The starting design is a 63-residue minibinder whose three helices and connecting loops lie against the ferric uptake regulation protein from Planctomycetia.

Target sequence: MKKPSPQDSEYSVGWAKGLLKSVGLRSTAARVAVMQRLALAGQPVSHAEVVEQLRDFGFDQSTVFRCLGELADAGLVSRLDLGDQVRRFELRSGHGESEMEHPHFMCVDCGKVSCLEDFTFSLSPSRGPRRSKLGEITEVLLKGHCGACLGVG

Starting design: MESEAEREARVRELMRRMFEEMGGFLNFEELREEARDDPDDPDNQEFLRALERMRRRAERLLQ

This is the structural model for those sequences.
Amino acid sequence: MKKPSPQDSEYSVGWAKGLLKSVGLRSTAARVAVMQRLALAGQPVSHAEVVEQLRDFGFDQSTVFRCLGELADAGLVSRLDLGDQVRRFELRSGHGESEMEHPHFMCVDCGKVSCLEDFTFSLSPSRGPRRSKLGEITEVLLKGHCGACLGVG
Amino acid sequence: MESEAEREARVRELMRRMFEEMGGFLNFEELREEARDDPDDPDNQEFLRALERMRRRAERLLQ
């Protein structure tokens, strides 16, 4: 049974086309597919993960690399370096600029990365004299053991 | 013998199922229409060629 409702498809082709137009990019099947893949991922994903999901649909590795670069340069996608030498990509939420990028959590046991959109982050100085001048924080990454890995014996 | 239109509908339905099985999040019909709106774009041409290969595979499966 088919369910063809644009209002039920939050991440539709029309949604992607509107965002692409808003930043001055022409819509292509590749750009739309990459945006949809990122929007539905639920977590930041690597080039390799996007390529694996899209290659069988006719989007080869070079096409995906170009699309991710173009989308990131246009401000629709964030590039994330999470300290494991694997660059990841994530769709920017909303118009993006009224909010600081949310923190991310990486489990050091299983490698899973989570978006902590339900958290806020603050940094307070410790007591004593300031030893460094902290500027603008652009990314926050927390590393630890996820709940699933902590429960496994 | 089914009509040419009926056979094409069966081929397109099989392609939709193959497309859905591979990813599940992409709408086959909408992406094809998107690529056909700007067929001069090399990435759209690449995708349309891949769809043609899938179409030919679907036709062989329906023989």

All structures and binding outcomes here come from computation, and none has been measured.

The binder's first helix rests Phe19 and Met22 on target Phe57, and the following loop places Phe25 and Leu26 around target Gln36. In the second helix, binder Leu31 lies against target Ala29 and Val32, while Glu34 forms a salt bridge with target Lys17. Binder Asp38 and Asp41 pair with target Arg26. From the third helix, Asp43 pairs with target Arg66, Asn44 hydrogen bonds to the backbone of target Ala29, and Phe47 meets target Ala29, Phe57 and Phe59. Each trial alters the working design, the best found up to that point, and is compared with it.

Trial 1 makes the substitution E34Y, and computed binding falls sharply. Binder Glu34 has a salt bridge to target Lys17 and a hydrogen bond to target Ser27. Tyrosine removes the charge and adds a rigid ring that may be hard to accommodate, although the variant has no reliable pose in which to check this. The starting design is retained.

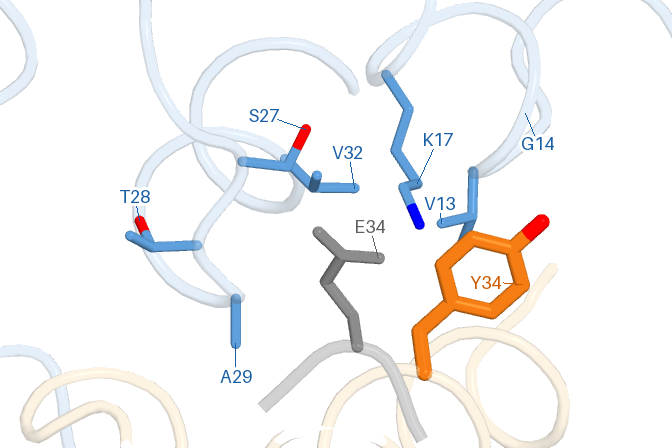
E34Y beside target Lys17, Ser27 and Ala29, with the old side chain in gray, the new one in orange and target residues in blue. Only one of the repeated predictions is pictured each time, with dashes for its possible hydrogen bonds; the discussion ignores those that don't recur across predictions.

Trial 2 tests E46A, which raises computed binding. Binder Glu46 hydrogen bonds to target Thr63 but sits close to the negative charge of target Asp60. Alanine only grazes target Phe57 and Gly58, so the gain probably comes from relieving repulsion. Binder Asp43 also takes up a hydrogen bond to Thr63 and packs against target Ala30. E46A enters the working design.

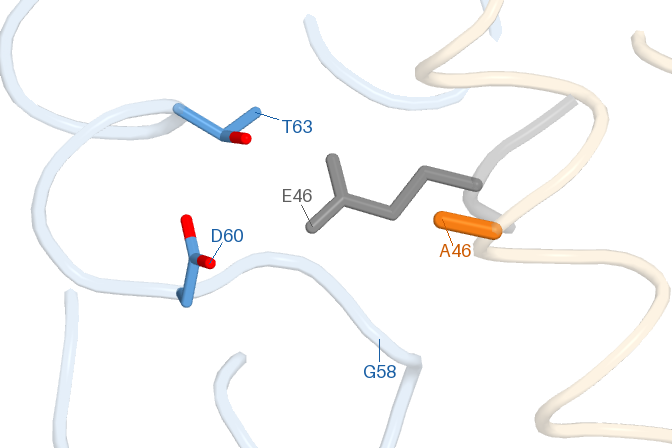
E46A with target Gly58, Asp60 and Thr63.

With E34L in trial 3, computed binding goes up. Leucine gives up the glutamate's salt bridge and hydrogen bond, and instead packs against target Lys17, Ser27, Thr28 and Ala29. A moderately sized nonpolar side chain seems to suit this patch, and the loss of charge alone is therefore unlikely to explain the tyrosine result. Leu34 is kept.

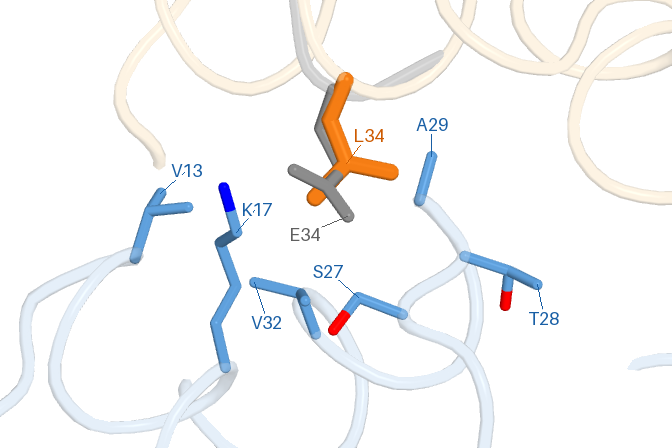
E34L among target Lys17, Ser27, Thr28 and Ala29.

Trial 4 combines N27D/D41Q, and computed binding rises. Binder position 27 trades a glancing contact with target Val13 for packing on target Gln7. Binder Asp41, which in the working design only brushes target Thr28, becomes a longer, neutral glutamine that packs against it. Contacts of binder Leu31 with Val13 and binder Asp43 with target Thr63 are lost. These modest changes do not show which substitution helps, and both are carried forward.

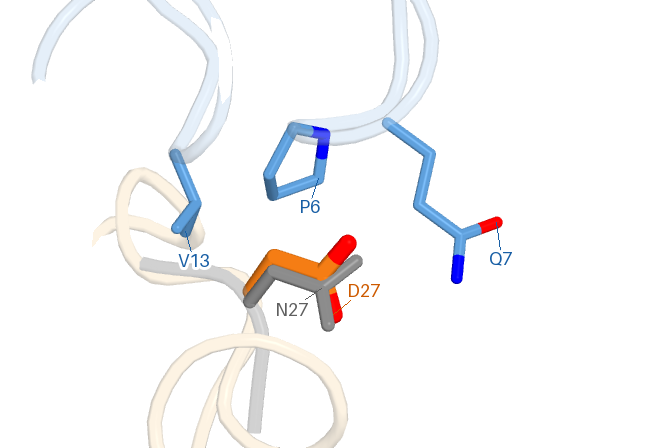
N27D near target Pro6, Gln7 and Val13.

The pair F19V/L34Y, in trial 5, lowers computed binding greatly. The smaller binder Val19 still touches target Phe57, but Tyr34 keeps only target Lys17, losing leucine's packing on target Ser27 and Thr28. New contacts from binder Leu31 and Met54 do not compensate. The result agrees with a poor fit for tyrosine at 34, though F19V may contribute, and neither is kept.

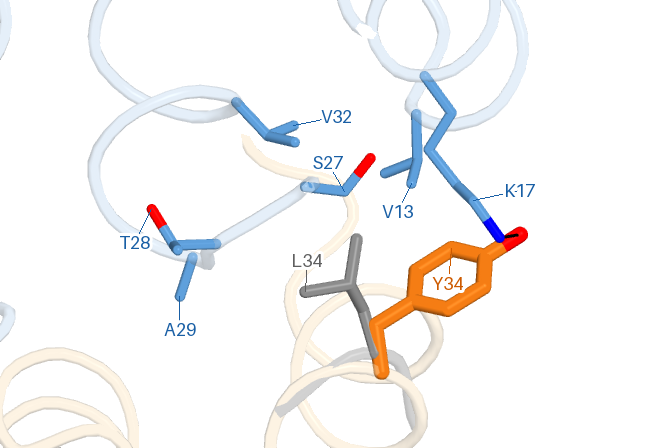
L34Y with target Lys17, Ser27, Thr28 and Ala29.

Trial 6 introduces G24P/L31Y, and computed binding increases. Binder Gly24 scarcely reaches target Pro6, whereas the proline packs on target Leu40 and makes a backbone hydrogen bond to target Arg37. Binder Tyr31 retains leucine's contacts with target Ala29 and Val32 and extends to Val13, Ala33, Gln36 and Phe57, hydrogen bonding to Gln36 and the Ala33 backbone. Binder Phe25 shifts from target Arg37 and Leu54 toward Tyr11 and gains a backbone hydrogen bond to Gln36.

Proline plausibly stiffens the loop, while tyrosine offers both a broad ring and a hydroxyl to a largely nonpolar surface with polar groups at its edge. Their contributions cannot be separated, and both join the working design.

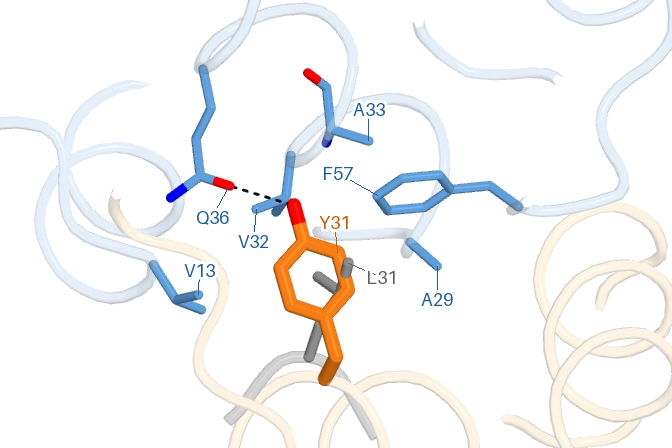
L31Y among target Val13, Ala29, Val32, Ala33, Gln36 and Phe57.

In trial 7, P24V/D38E sends computed binding far down. Binder Glu38 preserves the salt bridge with target Arg26, but Val24 leaves target Arg37 and Leu40 for Phe57. Binder Phe25 loses its backbone hydrogen bond to target Gln36, and binder Tyr31 loses Phe57. Rearrangement of the loop around position 24 is the likelier cause, and the pair is dropped.

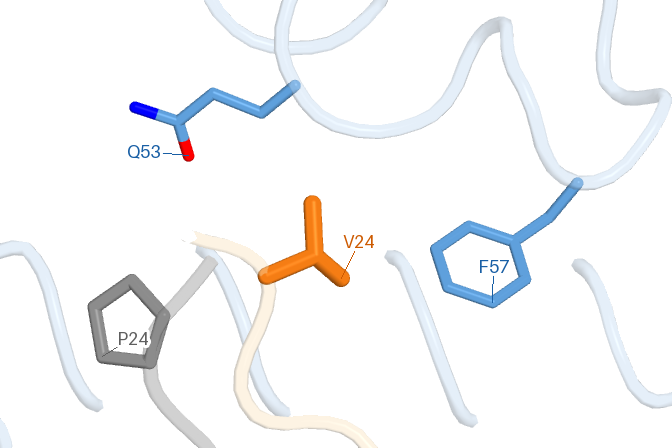
P24V near target Gln53 and Phe57, with the old binder laid onto the new pose.

Trial 8 applies P24A/F25M, and computed binding goes down. Binder Ala24 only skims target Gln36, Arg37 and Leu40. Binder Met25 hardly reaches Gln36, whereas phenylalanine packs on target Asp8, Tyr11 and Leu40. Replacing both rings with less constrained residues appears to loosen the loop from the target, so Pro24 and Phe25 stay.

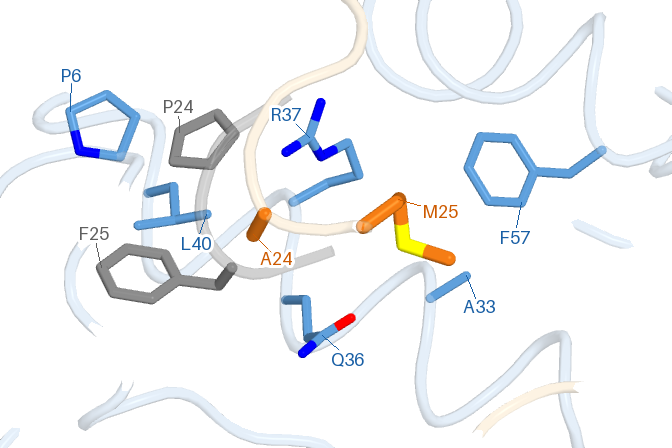
P24A/F25M near target Gln36, Arg37 and Leu40, with the old binder laid onto the new pose.

For F19W/A50M, in trial 9, the result is a large drop in computed binding. Both enlarged binder side chains still pack on target Phe57, and Met50 also reaches target Gly58. Elsewhere, binder Pro24 loses target Arg37 and Leu40, and binder Phe25 loses target Tyr11. Extra bulk around Phe57 may lever the loop away, although neither substitution is tested alone. The working design is unchanged.

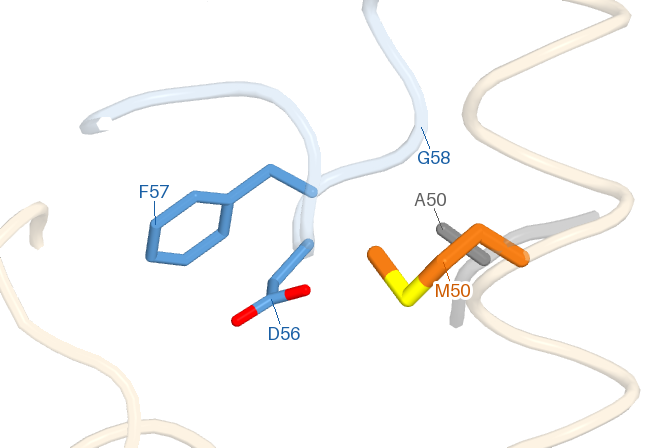
A50M beside target Asp56, Phe57 and Gly58.

Trial 10 pairs F25V/N44Y, and computed binding declines steeply. Binder Val25 holds target Tyr11 and Gln36 but no longer reaches Asp8 or Leu40. Binder Tyr44 forfeits asparagine's hydrogen bond to the backbone of target Ala29 and finds no stable contact. The pose shifts, forming salt bridges from binder Glu21 to target Arg37 and binder Glu30 to target Lys17 while releasing binder Pro24. The new charge pairs apparently cannot make up for the lost fit, and the variant is set aside.

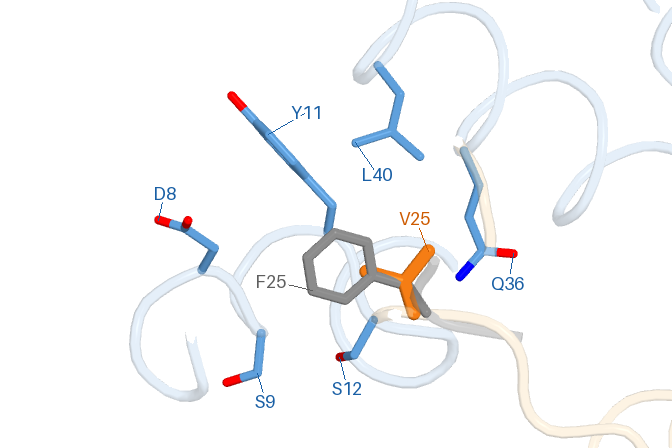
F25V with target Asp8, Tyr11, Gln36 and Leu40.

F25Y, in trial 11, leaves computed binding about level. Tyrosine keeps the binder's packing on target Asp8, Tyr11 and Leu40 and its backbone hydrogen bond to target Gln36. It adds a hydrogen bond to the Asp8 backbone, which may only repay the cost of taking the hydroxyl out of water. Either ring seems adequate, and Phe25 remains.

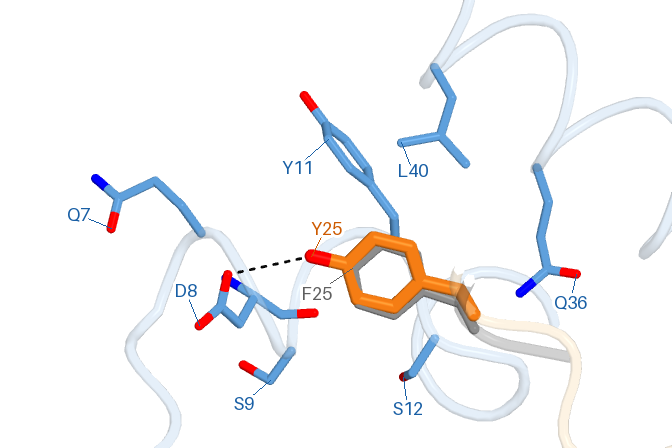
F25Y with target Asp8, Tyr11, Gln36 and Leu40.

Trial 12 makes D38M/R53M, with little change in computed binding. Binder Met38 replaces the salt bridge to target Arg26 with packing on Arg26 and Thr28. Binder position 53 goes from a marginal contact with target Gly58 to no persistent contact. The salt bridge thus appears replaceable, but the pair offers no advantage and is not adopted.

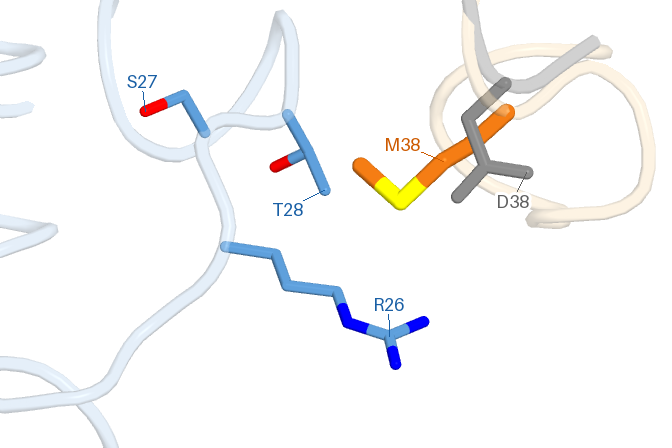
D38M beside target Arg26, Ser27 and Thr28.

After P24V/D43S in trial 13, computed binding is much lower. Binder Val24 again moves from target Arg37 and Leu40 to Phe57, and binder Phe25 loses target Tyr11 and its hydrogen bond to Gln36. Binder Ser43 touches target Phe59 but lacks aspartate's salt bridge to target Arg66 and packing on Ala30. A second large decline with P24V casts suspicion on the valine, though the lost salt bridge may add to it. Both substitutions are discarded.

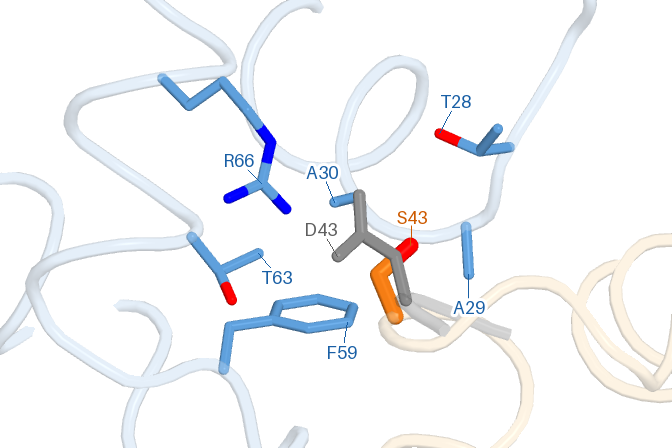
D43S with target Ala30, Phe59, Thr63 and Arg66.

Trial 14 tests R10A, and computed binding holds steady. Neither arginine nor alanine at this position in the binder's first helix makes a lasting contact with the target, which is consistent with the lack of effect. Arg10 is retained.

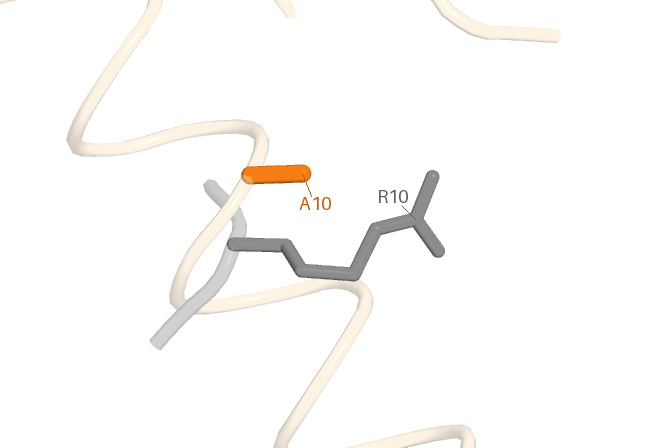
R10A, with no target residue close enough to be drawn.

With A46L/R53I in trial 15, computed binding stays about the same. Binder Leu46 packs on target Phe59, which alanine only brushes, and binder Ile53 loses arginine's faint contact with target Gly58. Leucine, like alanine, puts no negative charge beside target Asp60, so removing that charge seems to matter more than filling the space. The pair is not carried forward.

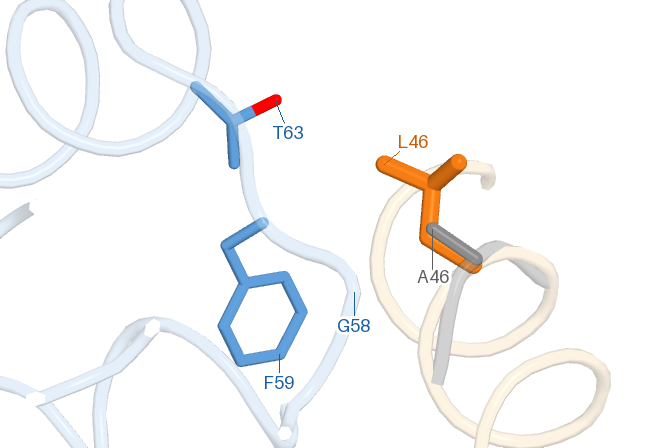
A46L near target Gly58, Phe59 and Thr63.

Trial 16 introduces L26E, and computed binding is essentially unmoved. Binder position 26 leaves target Phe57 for Lys3 and Pro6. The backbone hydrogen bonds of binder Pro24 and Phe25 disappear, while Phe25 packs on target Gln36 and binder Asp27 gains a hydrogen bond to Gln36 and contact with target Val13. The exchanges appear to balance, suggesting that those backbone bonds are not indispensable. Leu26 stays.

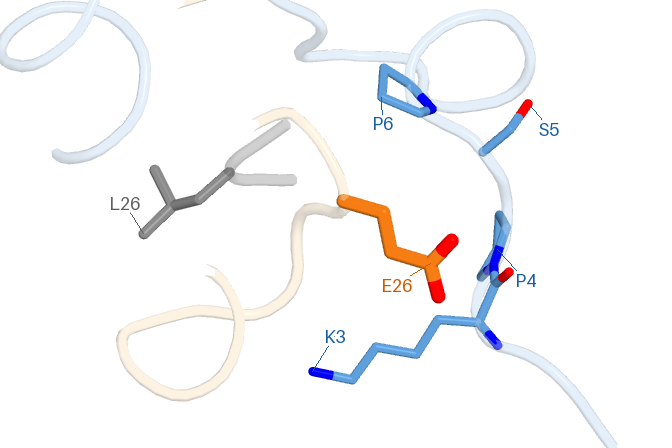
L26E near target Lys3, Pro4, Ser5 and Pro6, with the old binder laid onto the new pose.

In trial 17, F25K/N44R cuts computed binding severely. The substitutions remove the binder ring that packs on target Asp8, Tyr11 and Leu40 and the asparagine that bonds to the target Ala29 backbone. Long, positively charged side chains may suit neither site, especially on a target surface that carries several arginines, but no dependable pose is available to confirm this. The working design stands.

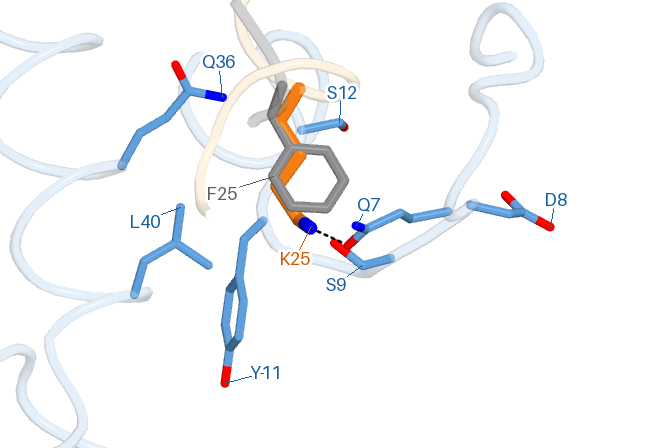
F25K with target Asp8, Tyr11, Gln36 and Leu40.

The best design overall is the one from trial 6, carrying G24P/N27D/L31Y/E34L/D41Q/E46A. Its computed binding is far above that of the starting design, and its interface is predicted with confidence.

Final design: MESEAEREARVRELMRRMFEEMGPFLDFEEYRELARDDPDQPDNQAFLRALERMRRRAERLLQ

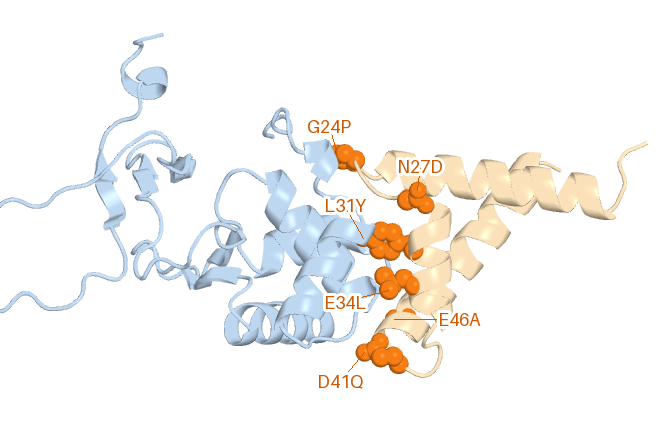
The whole final complex, with the target in pale blue, the binder in pale orange and the side chains that differ from the start as orange spheres.

For this target, the predictions favor a largely nonpolar interface with a few well-placed polar groups. Binder Tyr31 spans the surface from target Val13 through Ala29, Val32, Ala33 and Gln36 to Phe57, and binder Phe19, Met22, Phe47 and Ala50 gather around Phe57. In the adjoining loop, the favored arrangement is proline at 24 against target Leu40, followed by phenylalanine or tyrosine at 25 against target Tyr11. The evidence for Pro24 and Tyr31 comes from paired substitutions, as does that for Asp27 and Gln41 and for retaining Asp43 opposite target Arg66 and Asn44 beside the Ala29 backbone.

Single substitutions give the clearest support to leucine at binder position 34, over target Ser27 to Ala29, and to an uncharged residue at 46, near target Asp60. Binder positions 10, 26, 38 and 53 tolerate the alternatives tried. The predictions argue against tyrosine at 34 and glutamate at 46. With the caution due to paired changes, they also argue against replacing Pro24, removing the aromatic ring at 25, placing large residues at 44, or enlarging 19 and 50 together.